# Shaping a minibinder against a Parachlamydia protein

The target is the YchJ-like middle NTF2-like domain-containing protein from Parachlamydia.

Target sequence: MAIFCPCDTGKLYEDCCQNLHNGAFPENALALMRSRYSAYALQLAAYIIRTTHLKNPHYDQDHRRWTREILCFCQNTIFHKLEILDFIDGEDEAYVTFDAHLIQDKQPLDLIEKSHFEKVNRQWLYRDACHITHS

Starting binder sequence: GEEERKRLLREGADALIDQLRLVANDPGKPRVARHNARQLLANAERVRAKYRSGEMSFEGAAALFMLIVRLAYSMVGDPEVLDRIRETLHRA

In silico complex, binder last:
């Protein structure tokens, strides 16, 4: 059965994030970010772990515990909509700012994050969340 | 015991809500941090109300408060205060 991709591109899953979840490398950090959003929506905890940079401050060497925490988040959250607010591409670093429209406990939870991504051995990985400051 | 766990949950939830409110109302914080704090605050207040009314179990409320703490680390800041809240909720 064909489904629309939860990353909110308007494409079918099989034409959007499925091949990335099956091992293809995202073309850029934006594609990685969208694939992680759809992975959360589809409860693909292993994808979240393997696409997280080892130096991410929340990297957990205990992958069993981390999997349980990811699944708890997924199972308590509806991933309703995703808006991309900005994309700063680069050779080895990139940034995606997005507004995630979540629903928890039947209530909206709209969160804005500027995510930092680094390319390591030709693979984009989620490095950390940037504090969105004025300067 | 059970009374200690309930006390720790109450204390952790109140501290989390107080911290989120401080950030949400701090004009020195970036607009996005204040926005995210307001979102998380509204969710935390609903969870606390449902727990107090009996609509939500102890385990359900504790899990949701911990999820809110985790989101707050990346979106709001002040890790020392959040570390203390997290420890309190873990002991609950």
């Amino acid at each position: 059965m064909a489904i629309f991709c939860p990353c909110d591109t308007g494409k079918l899953y099989e034409d959007c994030c499925q091949n990335l979840h099956n091992g293809a490398f995202p073309e850029n950090a934006l594609a990685l970010m969208r694939s992680r959003y759809s992975a959360y929506a589809l409860q693909l905890a292993a994808y979240i772990i393997r696409t997280t940079h080892l130096k991410n401050p929340h990297y957990d060497q205990d992958h069993r515990r981390w999997t349980r925490e990811i699944l708890c988040f997924c199972q308590n959250t509806i991933f309703h909509k995703l808006e991309i607010l900005d994309f700063i591409d680069g050779e080895d670093e990139a940034y995606v700012t997005f507004d995630a429209h979540l629903i928890q406990d039947k209530q909206p939870l709209d969160l804005i994050e500027k995510s930092h991504f680094e390319k390591v051995n030709r693979q984009w990985l989620y490095r950390d969340a940037c504090h969105i400051t004025h300067s | 015991g059970e009374e200690e766990r309930k006390r720790l949950l109450r204390e952790g939830a109140d501290a989390l809500i107080d911290q989120l409110r401080l950030v949400a109302n701090d004009p020195g914080k970036p607009r996005v941090a204040r926005h995210n704090a307001r979102q998380l605050l509204a969710n935390a207040e609903r969870v606390r109300a449902k727990y107090r009314s009996g609509e939500m179990s102890f385990e359900g409320a504790a899990a949701l408060f911990m999820l809110i703490v985790r989101l707050a680390y990346s979106m709001v800041g002040d890790p020392e205060v959040l570390d203390r809240i997290r420890e309190t909720l873990h002991r609950a």

The structures and binding effects below are computed, not measured, so treat them as plausible guesses.

## 1. V76A

The binder edit V76A leaves the ranking about level, and the starting design stays. Neither valine nor alanine keeps contact with the target from this loop position, so trimming the side chain probably costs little.

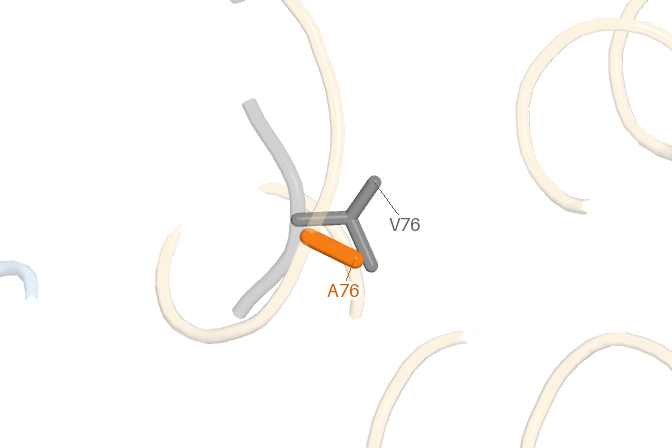
V76A, with the old side chain gray and the new one orange; target residues, blue in close-ups, are too distant to appear here. Dashes in these pictures mark polar contacts in a single prediction; the text goes by what most predictions agree on, which may be fewer bonds.

## 2. N43S/M75V

N43S/M75V ranks far better and becomes the best design so far. On binder helix 2, the shorter serine keeps asparagine's hydrogen bond to target Q104. On helix 3, M75 lay against target L111 and E113, whereas valine only grazes target H131 and I132.

Helix 3 also gains contacts: M66 meets target E69, R70 meets target W66, and the S74 backbone hydrogen-bonds to target H131. Smaller side chains may let this helix settle closer, though neither edit can be credited alone.

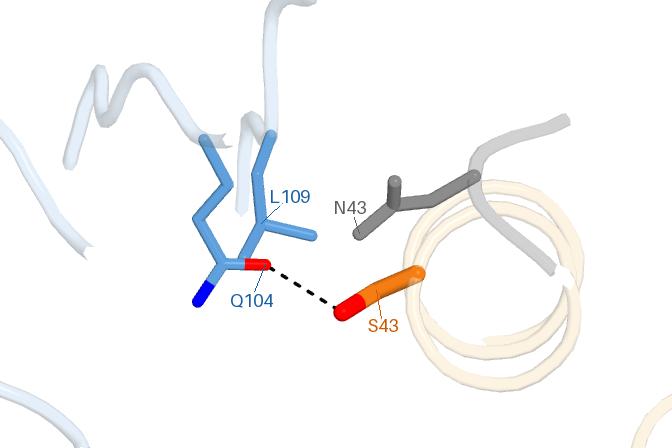
N43S beside target Q104 and L109.

## 3. P30Y/R86N

P30Y/R86N is expected to be a much weaker binder and is dropped. The binder's loop proline rests against target I132, T133 and H134, while tyrosine reaches only T133. On helix 4, R86N removes a faint touch on target P57 and H58. The bulky ring may fit poorly, but its effect is not isolated.

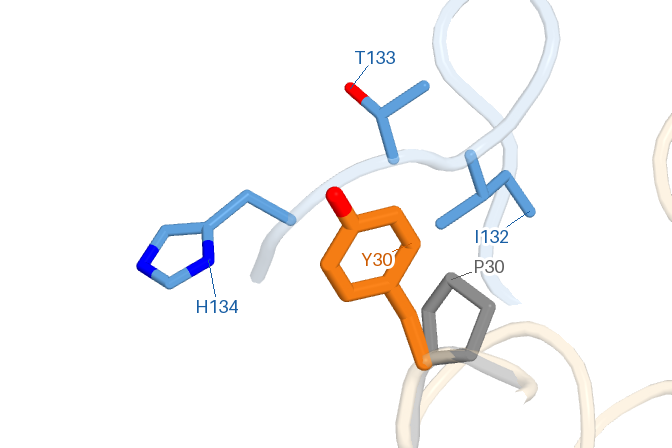
P30Y with target I132, T133 and H134.

## 4. P30S/M66R/H90N

With P30S/M66R/H90N, predicted binding hardly changes, and none of the edits is kept. Binder S30 trades some packing for a hydrogen bond to the backbone of target I132. Binder R66 forms salt bridges with target D60 and E69 but approaches the positive target R65, which binder N90 touches as histidine did. Gains and costs may cancel.

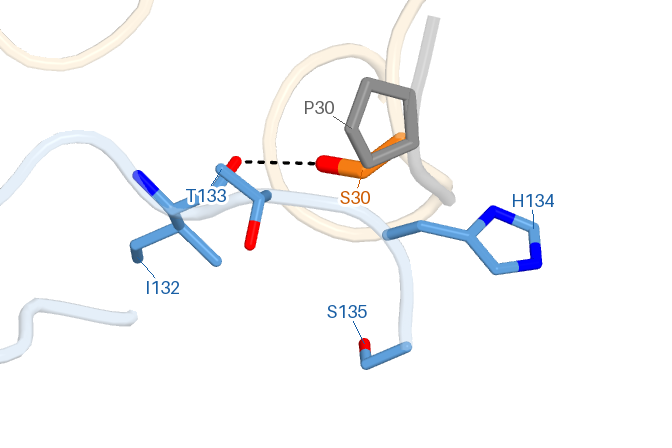
P30S alongside target I132 through S135.

## 5. H90D

H90D ranks about even with the best design so far and is set aside. Histidine leans on target R65, while aspartate scarcely reaches it and forms no salt bridge despite its opposite charge. This helix 4 contact seems to matter little.

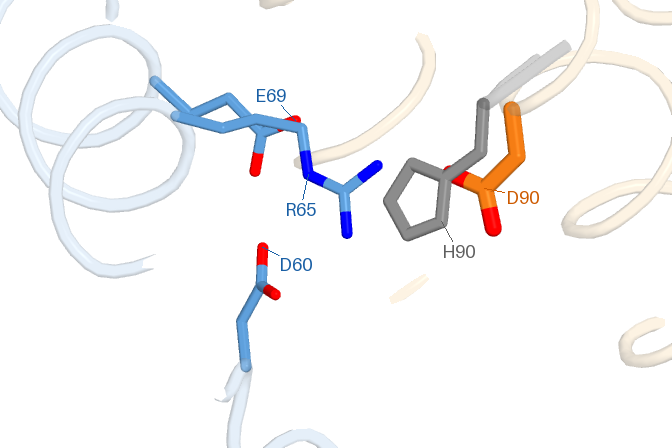
H90D near target D60, R65 and E69.

## 6. K50Q/M66Y/H90Y

K50Q/M66Y/H90Y is predicted to diminish binding sharply and is discarded. On binder helix 2, neutral Q50 replaces a salt bridge to target D105 with a hydrogen bond. Binder Y66 hydrogen-bonds to target E69, but Y90 leaves target R65, and binder S43 loses its bond to target Q104. Weakened polar anchoring of helix 2 is one possible cause.

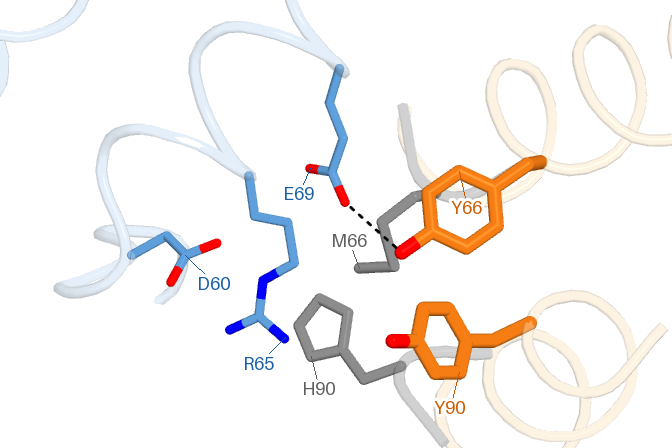
M66Y and H90Y with target D60, R65 and E69.

## 7. M66E

M66E is expected to hurt greatly, so methionine stays. Methionine lies against target E69, whereas glutamate finds no lasting partner. The binder also loses R70's salt bridge to target D60 and S74's bond to target H131. A negative charge is probably repelled by this acidic patch, unsettling helix 3.

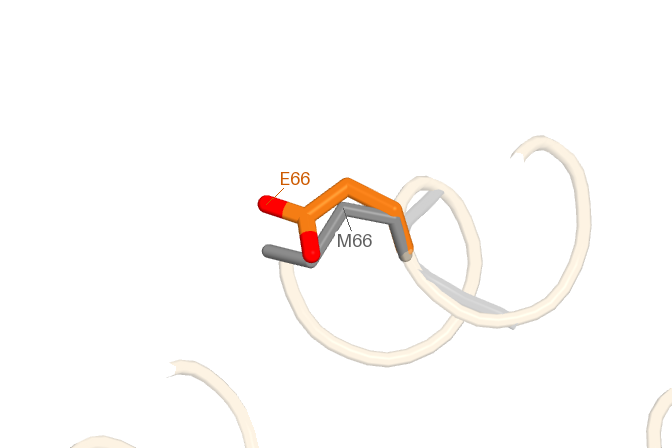
M66E, with the old binder overlaid on the new pose and no target residue near enough to draw.

## 8. Q39E/K50F/A63I

The mutant Q39E/K50F/A63I ranks far worse and is not kept. On binder helix 2, E39 retains glutamine's hydrogen bond to the backbone of target D110 but brings like charges together, and F50 forfeits the salt bridge to target D105. On helix 3, A63 fitted against target E69 and C72, while the larger isoleucine only brushes C72 and N76. Any of these could contribute.

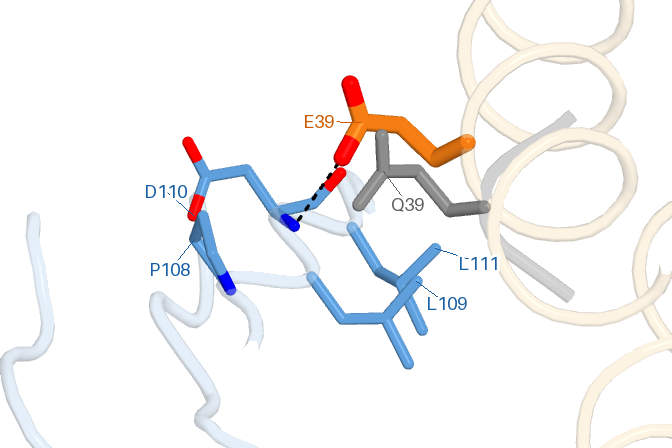
Q39E beside target P108 through L111.

## 9. L40Y/R70F/H90E

For L40Y/R70F/H90E, the prediction is much weaker binding, and the edits are dropped. Binder position 40 still touches target L111, while position 90 loses target R65. Binder R70 had salt bridges to target D60 and E69, a hydrogen bond to the H58 backbone, and contact with W66. Phenylalanine merely rests on H58. Losing that polar network is the likeliest explanation, though it is not tested alone.

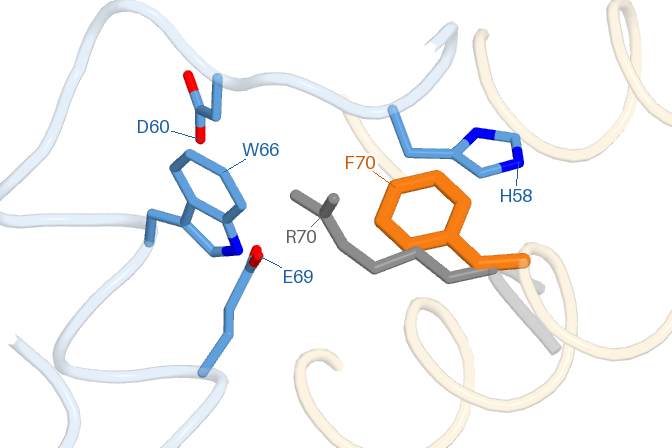
R70F among target H58, D60, W66 and E69.

## 10. S43K/H90P

S43K/H90P ranks far below the best design so far, which stands. Binder K43 still hydrogen-bonds to target Q104, but P90 loses target R65, and helix 3 sheds contacts with target E69, F73 and N76. The long lysine might prop the surfaces apart, or proline might distort helix 4.

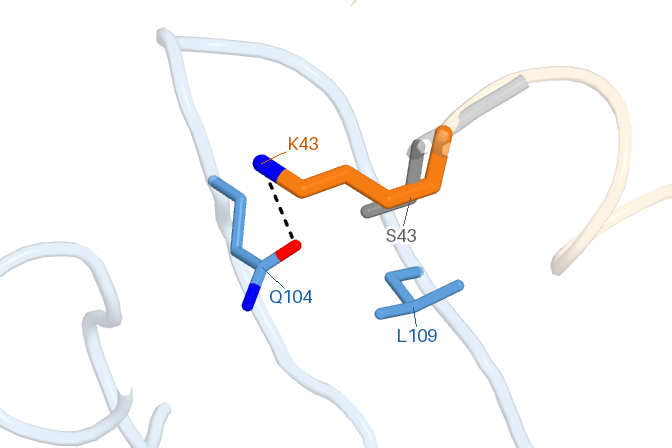
S43K next to target Q104 and L109.

## 11. R46M/L64A/L67S

R46M/L64A/L67S is expected to hurt substantially and is left behind. On binder helix 2, R46 lay against target Q107, which methionine only skims. On helix 3, L64 covered target C72, F73 and N76, whereas alanine just reaches N76. Binder S67 still meets target F73, but offers the ring little nonpolar surface. Reduced hydrophobic burial plausibly contributes.

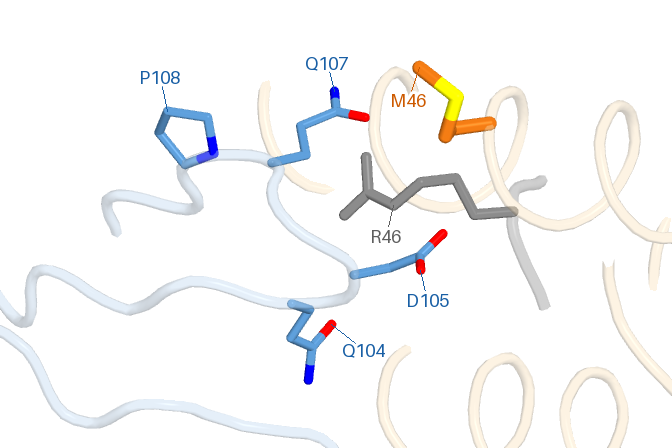
R46M with target Q104, D105, Q107 and P108.

## 12. Y73S

Y73S is predicted to boost binding and is carried forward. Both side chains touch target H58 from helix 3. Nearby, binder L67, R70 and L71 gain contact with target E69, H58 and F73 respectively, although R70 loses its salt bridge to target D60. Removing the ring may let the helix seat more snugly.

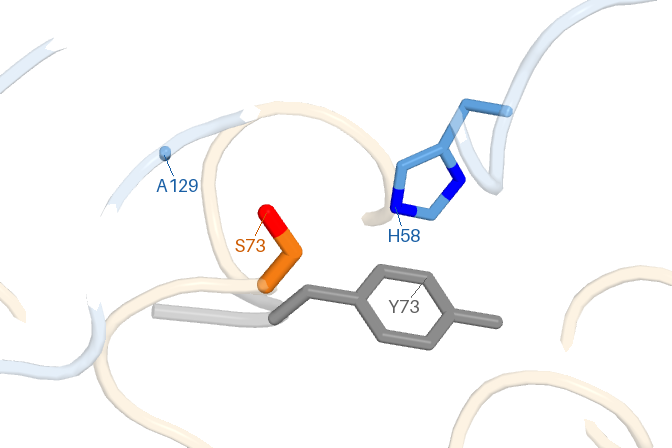
Y73S beside target H58 and A129.

## 13. M66R

M66R alone makes little difference to the ranking and is not adopted. Arginine keeps methionine's contact with target E69 and adds a salt bridge there, but it also touches the positive target R65, and binder H90 loses a hydrogen bond to E69. The exchange appears roughly even.

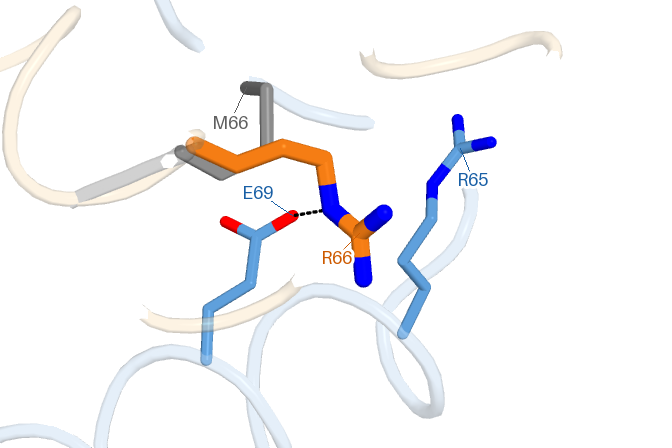
M66R with target R65 and E69.

## 14. Q39L/A63R/V69L

Q39L/A63R/V69L is expected to be a far weaker binder and is rejected. Binder L39 still touches target L109 and D110, but its side chain cannot hydrogen-bond to the backbone there. Binder R63 keeps alanine's contacts while placing positive charge beside target R68. Binder position 69 grazes target H58 either way, making the other two edits the likelier causes.

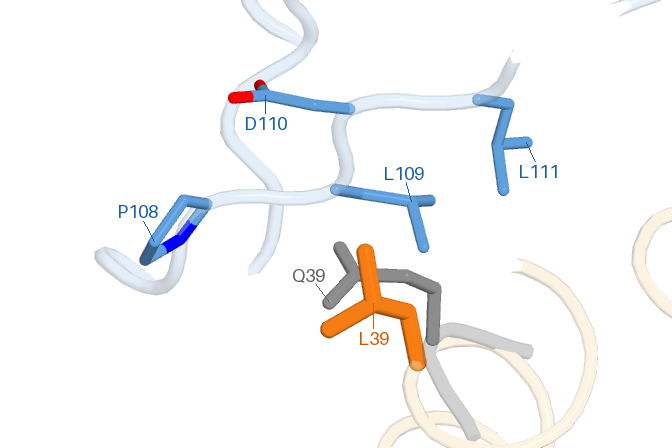
Q39L alongside target P108 through L111.

## 15. M66R/L67F/H90L

M66R/L67F/H90L ranks better, and all three edits are kept. Binder L67 touched target E69 and F73, and phenylalanine extends that reach to target Y40 and I70. Binder R66 forms a salt bridge with target E69, while L90 stays against target R65 but lacks histidine's bond to E69.

Since M66R alone changed little, an aromatic ring filling a hydrophobic patch is an appealing explanation. Still, no mutant separates L67F from H90L.

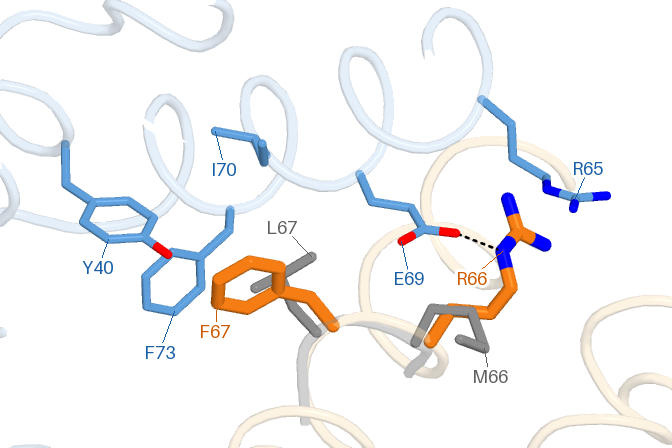
L67F and M66R among target Y40, R65, E69, I70 and F73.

## 16. P30N

P30N leaves predicted binding essentially unchanged, so proline remains. Asparagine exchanges contact with target I132, T133 and H134 for a hydrogen bond to the I132 backbone. As with serine, a polar bond may compensate for lost packing.

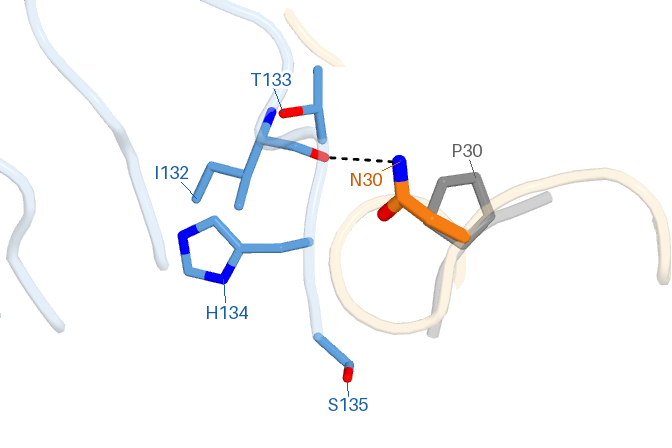
P30N beside target I132 through S135.

## What this target wants from a binder

The best design overall comes from mutant 15. It carries N43S/M66R/L67F/Y73S/M75V/H90L and ranks far better than the start, with a confidently predicted interface.

Final binder sequence: GEEERKRLLREGADALIDQLRLVANDPGKPRVARHNARQLLASAERVRAKYRSGEMSFEGAAALFRFIVRLASSVVGDPEVLDRIRETLLRA

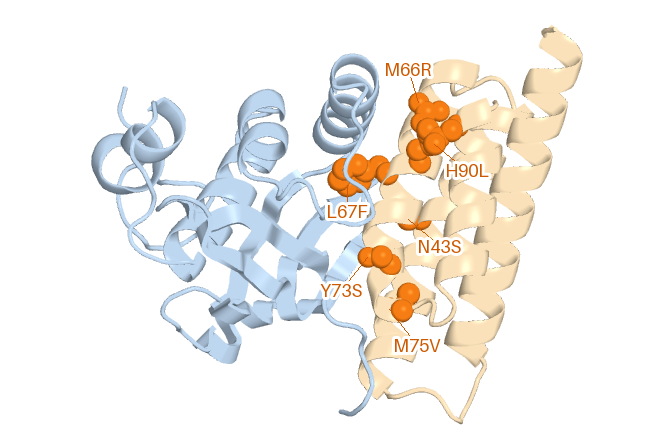
The final complex, with the target pale blue, the binder pale orange and side chains that differ from the start as orange spheres.

Along binder helix 2, the predictions favor polar side chains that can bond to a target strand: H35 and Q39 to the backbone of D110, and N36 to that of I112. Binder V32 and L40 add nonpolar contact with target I112 and L111. Further along, the small binder S43 bonds to target Q104, and the positive R46 and K50 pair with target D105.

On helix 3, they favor hydrophobic L64, F67 and L71 around target F73, with binder R70 spanning target H58, W66 and E69. Compact residues at binder positions 63, 73 and 75 appear suitable, although only Y73S was tested alone. Binder position 66 accepts methionine or arginine, position 30 accepts proline or a small polar residue, and positions 76 and 90 seem fairly tolerant.

The clearest thing to avoid is negative charge at binder position 66. Combined edits also suggest avoiding bulk at binder positions 30, 43 and 63, stripping the hydrophobic side chains from 64 and 67, or replacing Q39, K50 and R70.